# Nanobody mutations against a DUF2017 domain-containing protein

A tryptophan on a loop was the most distinctive residue of the site on this target, a DUF2017 domain-containing protein from Verrucomicrobiota. Beside it ran a helix that mixed alanines, leucines and tyrosines with polar side chains.

Target sequence: MRQIEIRLDPALVESLLETINPILEKLESELASPAEFPDEDEILEDFWKSDLLNSQREEMAVIASLFDEDFMQSGRAMIEPQDMDKVIRACSAIRLKLRDTMLGPLSDKQLEEGDLEGLEWTDELQIGYAAYALFASLQELIVSQMSGPGTEEKDPDGLDWGPEDEDLEDER

Starting nanobody: QVQLVESGGGLVQAGGSLRLSCAASGSIARMLTVGWYRQAPGKQRELVAAIVLFVTITYADSVKGRFTLSRDNAKNTVYLQMNSLKPEDTAVYYCNVENVGEYWGQGTQVTVSS

In silico complex, binder last:
Amino acid sequence: MRQIEIRLDPALVESLLETINPILEKLESELASPAEFPDEDEILEDFWKSDLLNSQREEMAVIASLFDEDFMQSGRAMIEPQDMDKVIRACSAIRLKLRDTMLGPLSDKQLEEGDLEGLEWTDELQIGYAAYALFASLQELIVSQMSGPGTEEKDPDGLDWGPEDEDLEDER
Amino acid sequence: QVQLVESGGGLVQAGGSLRLSCAASGSIARMLTVGWYRQAPGKQRELVAAIVLFVTITYADSVKGRFTLSRDNAKNTVYLQMNSLKPEDTAVYYCNVENVGEYWGQGTQVTVSS
């Protein structure tokens, strides 16, 4: 699997990240989703939750590293293969926290399908939804690139989203 | 890779109107930026209008009040309504969408005669 290049407007990303910073700060101290430990051992439960939170912090640090000074100048960042799972989990954590806070008024169907017609936009909903969509799109890009060798085929619905023909293009 | 198909260009008299359409081969509901650029002969490609962060619409100063950008998420289509057209609006108009990548259509010619 190769590196994934992302391209985004740096000013847009900076604005989104500044506005959702309180959400990001909460993810440093609390899990994005309530965790239910399957055992009654309170000491083991404390270690388990601490491990989950440390993992979340590491994942958040990885996604934050994508939007560094080089990104702010070029609008481009590279996701290394070894970081892809961490970026996916960070995207999920951010999206879950956004759903619980800034996007509370929206239904899961509105978020999933993007059916926003007739919605009374507030600044909070606009920025929250924009951030949600950014991280959902980043997650979808990574997942689409994690197909193993020999599964690189045309989209099943017949759309040509990538190279169809064998050529000199680098597809791995 | 997203495929974009523009339509609605053509020849029109000054003061007339055209509506450009850009159909995407996938959902535009989650595109962070969708919009239109144009390139006149001998000039650099320039932004005309864009929907930023799903709701914020930005227009070039030269088209404010005359052009209206909109989108239809159910049809995966973005529209540019161009009113009060001027000869200086003559250009190839390109649909552009940005996600965690950047995609362009092939362009549609708009010619405004005096």

None of these binders was made or assayed, and every structure and outcome is a prediction. Residues are numbered sequentially along each chain, not by an antibody scheme.

At the start, the binder's CDR1 lay against target A133, L134 and A136, while CDR2 covered the stretch from target W121 to A133. CDR3 reached target S137, L138 and L141 and paired with the backbone of target R7. Each design was built on, and compared with, the best so far, called the incumbent.

## 1. V55R

V55R in CDR2 ranked better than the starting nanobody and became the incumbent. Valine had rested against target W121 and Q126. Arginine kept that packing while adding a salt bridge to target D123 and a hydrogen bond to Q126. Its long aliphatic stem probably stood in for valine, leaving the charged tip free to reach the acid.

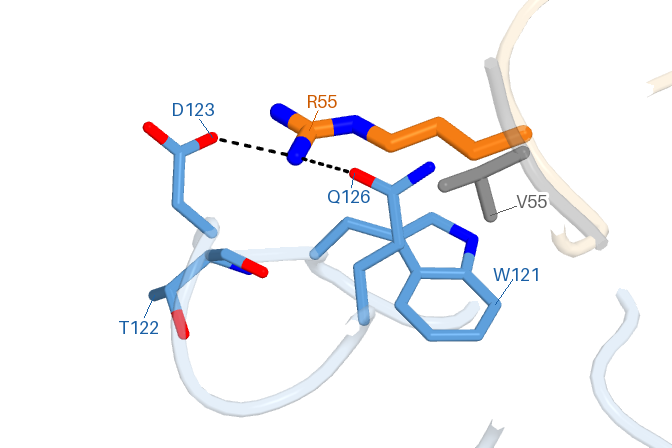
V55R, with the old side chain in gray, the new one in orange, and target W121, T122, D123 and Q126 in blue. Throughout, dashed lines are the polar contacts of just the one model drawn; some don't hold up in repeat predictions, and the text doesn't count them.

## 2. F54R

With F54R in CDR2, the design ranked far worse and was dropped. Phenylalanine had sat among target L116, W121, Y129, A130 and A133. No reliable complex was predicted for the mutant, so its contacts were unknown, but a charge would be expected to suit this nonpolar patch poorly.

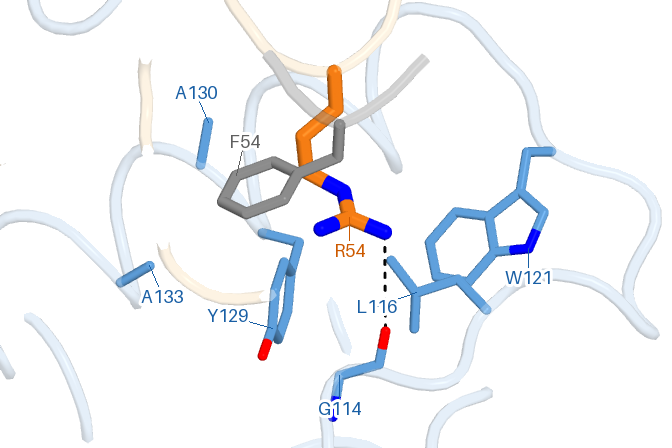
F54R beside target L116, W121, Y129, A130 and A133.

## 3. L32D

The CDR1 mutation L32D ranked far worse, leaving the incumbent in place. Leucine had touched target L12, A130 and L134, and with aspartate the binder could not be placed confidently. The likely cost was stripping water from a carboxylate against hydrophobic side chains that offered it no partner.

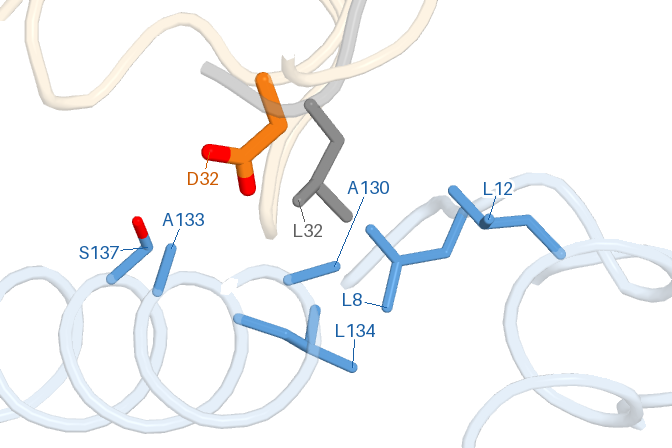
L32D with target L8, L12, A130 and L134.

## 4. R30S, L53D, F54L

Together, R30S, L53D and F54L ranked far worse and were discarded. Binder R30 had hydrogen-bonded to the backbone of target L111 and lain over A133 and A136. Binder L53 had touched target L12 and Q126, next to the patch filled by binder F54. No dependable pose emerged. Each mutation removed packing surface, and the loss could not be assigned to any one.

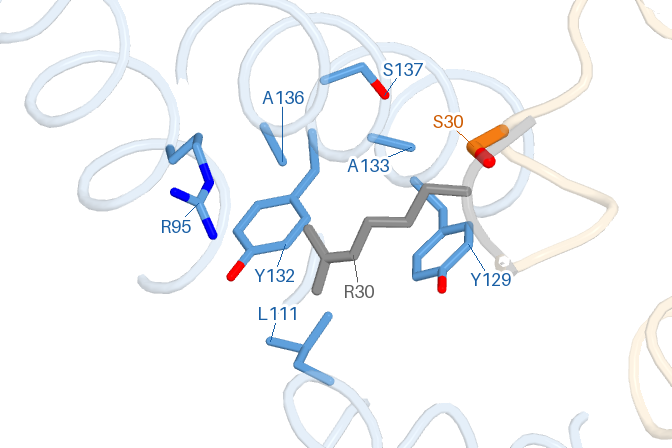
R30S near target R95, L111, A133 and A136.

## 5. F54L, N99D, V100I

The design carrying F54L, N99D and V100I ranked worse and was not kept. Leucine at binder position 54 held target Y129 and A130 but no longer reached L116, W121 or A133. In CDR3, aspartate kept the hydrogen bond to target S137 but lost that to the A133 backbone, while isoleucine added packing against target I6 and L8. Binder R55 also lost its salt bridge, and binder L53 traded target Q126 for A130. The losses may have outweighed the new packing.

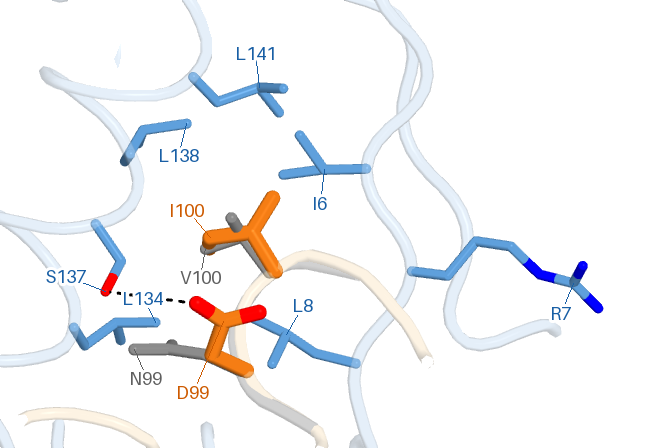
V100I and N99D with target I6, R7, L8, S137, L138 and L141.

## 6. V52I, F54P

Pairing V52I with F54P gave a design that ranked far worse, so the incumbent stayed. Binder V52 had only grazed target Q126, whereas binder F54 had packed broadly. The mutant had no trustworthy placement. Proline removed the aromatic ring and may have distorted CDR2, though this design did not separate the mutations.

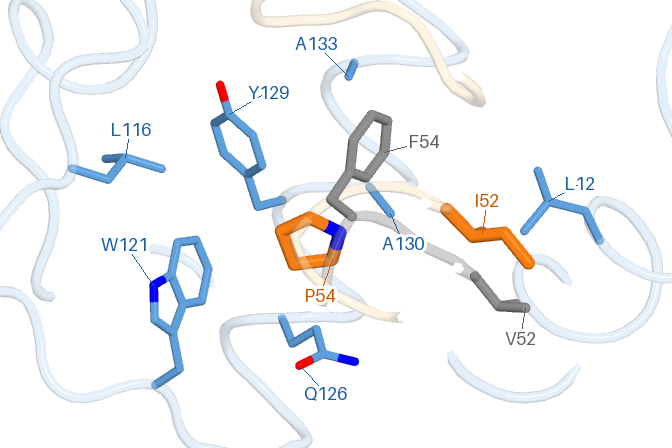
F54P and V52I near target W121, Q126, Y129 and A130.

## 7. R30Y, I57T, T58K

R30Y, I57T and T58K ranked better, and all three passed into the incumbent. Binder R30 had sat close to the like charge of target R95. Tyrosine removed that pairing, kept the hydrogen bond to the target L111 backbone and added one to E112. Its packing spread from target A133 and A136 to include Y132 and E140, although binder T56 lost its hydrogen bond to target Q126.

Binder positions 57 and 58 made no lasting target contact before or after. The contacts therefore suggested a role for the tyrosine, but it was never tried alone.

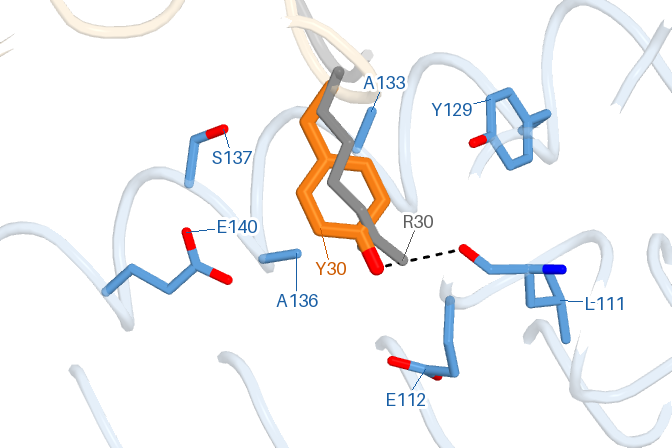
R30Y with target L111, E112, A133, A136 and E140.

## 8. Y30F, L32Y, L53F

The combination of Y30F, L32Y and L53F ranked far worse and was set aside. Without its hydroxyl, binder residue 30 lost the hydrogen bonds to target L111 and E112. The new rings at binder positions 32 and 53 kept the leucines' partners, and Y32 added a hydrogen bond to the target A130 backbone. However, target W121 lost its packing with binder F54 and its backbone bond to binder R55. The missing hydroxyl, crowding around CDR2, or both may have been responsible.

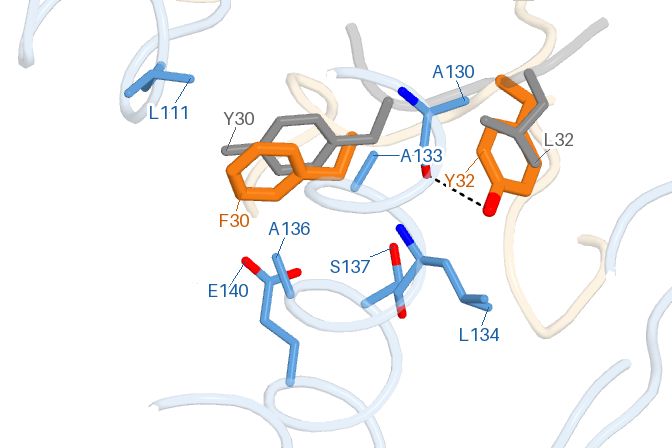
Y30F and L32Y beside target L111, A130, A133, L134 and A136.

## 9. R55V

Restoring valine with R55V ranked worse, and arginine was retained. Packing on target W121 and Q126 survived, but the salt bridge to D123 and the hydrogen bonds to Q126 and the W121 backbone disappeared. This mirrored design 1 and supported the idea that arginine's advantage lay in its polar contacts.

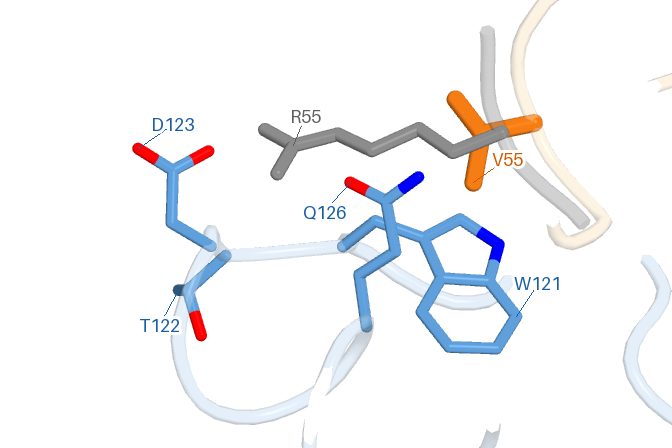
R55V with target W121, T122, D123 and Q126.

## 10. F54D, N99W, G101A

With F54D, N99W and G101A, the design ranked far worse and was rejected. Aspartate gave up the phenylalanine's packing and sat near the like charge of target D123. Tryptophan found target L8, L12, A133 and L134, while alanine, like glycine, only brushed target R7. The binder shifted, and its Y30 lost the hydrogen bonds to target L111 and E112. New CDR3 packing apparently could not offset the disruption elsewhere.

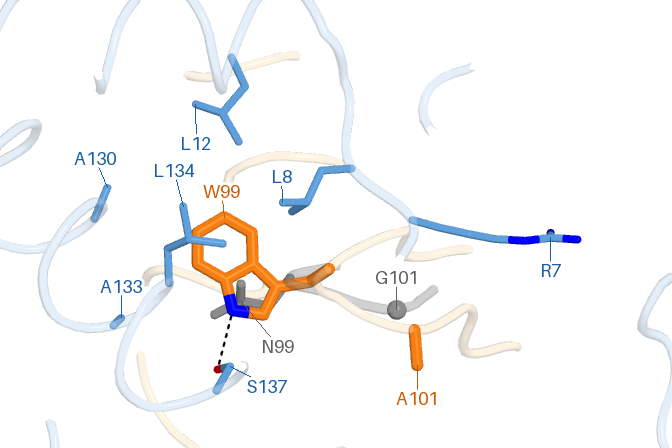
N99W and G101A near target R7, L8, L12, L134 and S137.

## 11. N99S

N99S in CDR3 ranked better and was carried forward. Asparagine had hydrogen-bonded to target S137 and the A133 backbone, whereas serine made only glancing contact with target R7, L8 and S137. Binder Y30 gained a backbone hydrogen bond to target S137 but lost its bond to E112. Binder L32 parted from target L12, and binder E102 lost a salt bridge to target R7. These contacts did not explain the improvement.

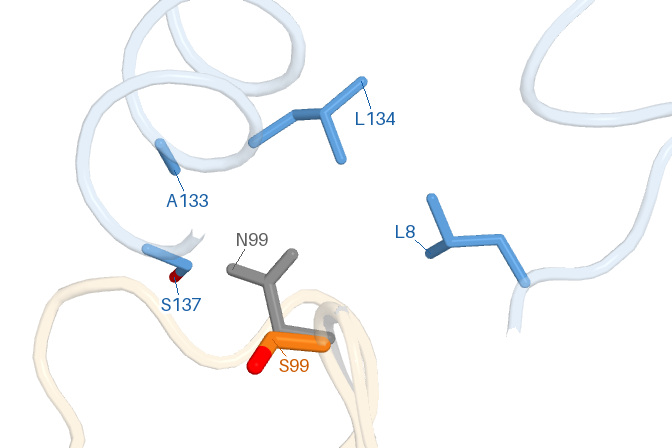
N99S with target L8, A133, L134 and S137.

## 12. L53W

L53W ranked far worse, and the incumbent held. Tryptophan kept the leucine's packing on target L12 and Q126 and its backbone hydrogen bond to Q126, and it also reached target L16. No lost contact accounted for the result, although the bulky ring may have been hard to accommodate.

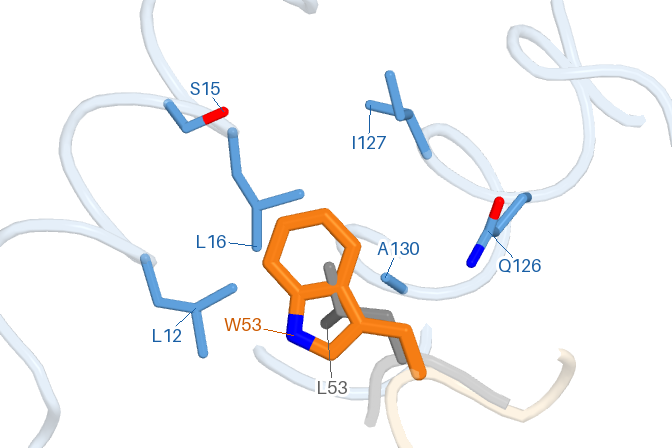
L53W beside target L12, L16, Q126 and A130.

## 13. T56Y

The T56Y design ranked worse and went no further. Threonine had been only loosely in touch with target Q126, whereas tyrosine packed against it and formed a hydrogen bond. The added contact gave no clue to the decline.

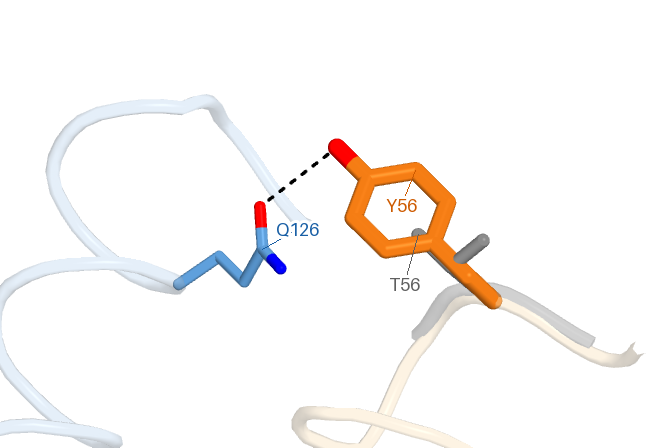
T56Y next to target Q126.

## 14. V100W

V100W ranked about the same as the incumbent and was not adopted. Valine had nestled among target I6, L8, S137, L138 and L141. Tryptophan gave up L141 but extended to target V13, F67, F71 and L134, and the backbone pairing with target R7 passed to binder G101. This hydrophobic pocket seemed able to take a much larger side chain, with no clear gain in predicted binding.

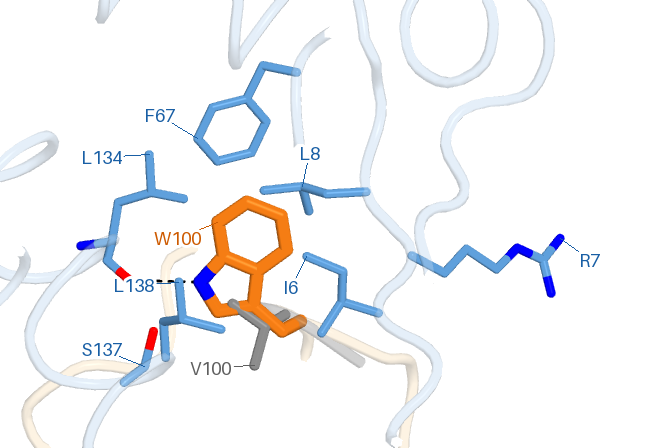
V100W among target I6, L8, F67, L134 and L138.

## 15. F54P

On its own, F54P ranked far worse and was abandoned. The phenylalanine had lain against target W121, Y129, A130 and A133, and with proline no convincing complex was modelled. The mutation was thus damaging without the V52I of design 6, plausibly through lost packing, a constrained backbone, or both.

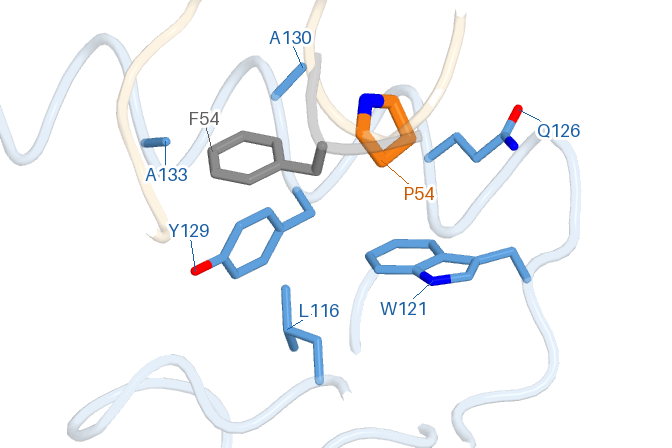
F54P with target L116, W121, Y129, A130 and A133.

## 16. L32I, R55P

L32I with R55P ranked far worse, and neither was kept. Isoleucine touched target L12, A133 and L134, where leucine had touched A130. Proline still rested on target W121 and Q126 but had none of arginine's polar contacts, and binder F54 came away from target A130 and A133. The drop exceeded that of R55V, perhaps because one or both mutations displaced the phenylalanine.

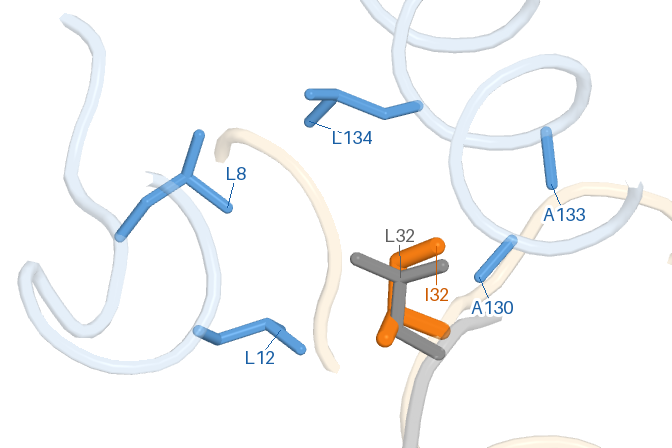
L32I near target L12, A130, A133 and L134.

## 17. L53T, G101V

L53T and G101V ranked better, giving a new incumbent. Threonine kept the contact with target L12 and the backbone hydrogen bond to Q126, and it added a side-chain bond to Q126 and packing on A130. Binder T56 regained its hydrogen bond to target Q126, while binder R55 lost its bond to the target W121 backbone. Valine only skimmed target E5, R7 and L141. The polar network around target Q126 was a plausible source of the gain, but neither mutation was isolated.

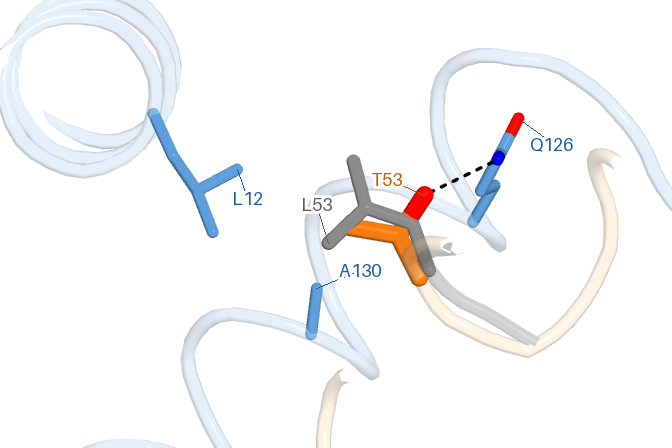
L53T with target L12, Q126 and A130.

## The resulting nanobody

Design 17 was the best overall and ranked far better than the start, with a confidently predicted interface. It carried R30Y, L53T, V55R, I57T, T58K, N99S and G101V.

Final sequence: QVQLVESGGGLVQAGGSLRLSCAASGSIAYMLTVGWYRQAPGKQRELVAAIVTFRTTKYADSVKGRFTLSRDNAKNTVYLQMNSLKPEDTAVYYCNVESVVEYWGQGTQVTVSS

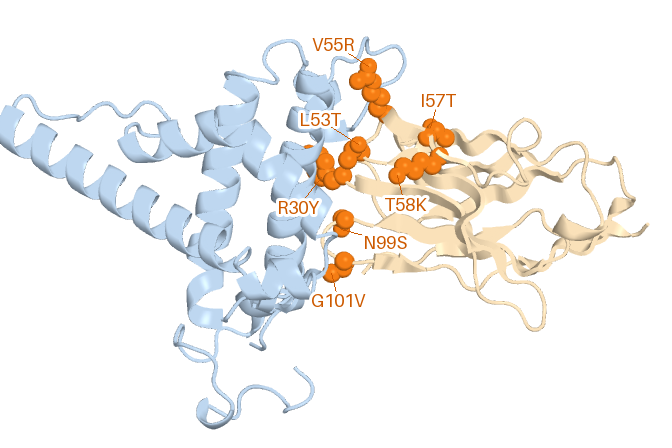
The whole final complex, with the target in pale blue, the binder in pale orange and side chains that differ from the start as orange spheres.

## What this target wants from a binder

The predictions favored an interface built around CDR2, with phenylalanine at binder position 54 filling the nonpolar patch between target W121 and the helix bearing Y129, A130 and A133. Every design that replaced it ranked worse or far worse. Arginine was preferred at binder position 55, where it packed on target W121 and paired with D123. Threonines at binder positions 53 and 56 hydrogen-bonded to target Q126.

In CDR1, the favored designs had tyrosine at 30, with its ring over the target helix and hydrogen bonds to target L111 and E112. Leucine at binder position 32 covered target A130 and L134. In CDR3, serine was preferred to asparagine at 99. Binder position 100 suited a hydrophobic side chain among target I6, L8 and L138, and valine was enough.

The predictions argued against charge at binder positions 32 and 54, proline at 54 and possibly 55, and large aromatic rings at 53 and 56. Bigger side chains often touched more of the target without improving predicted binding, so bulk added only to gain contact was not favored.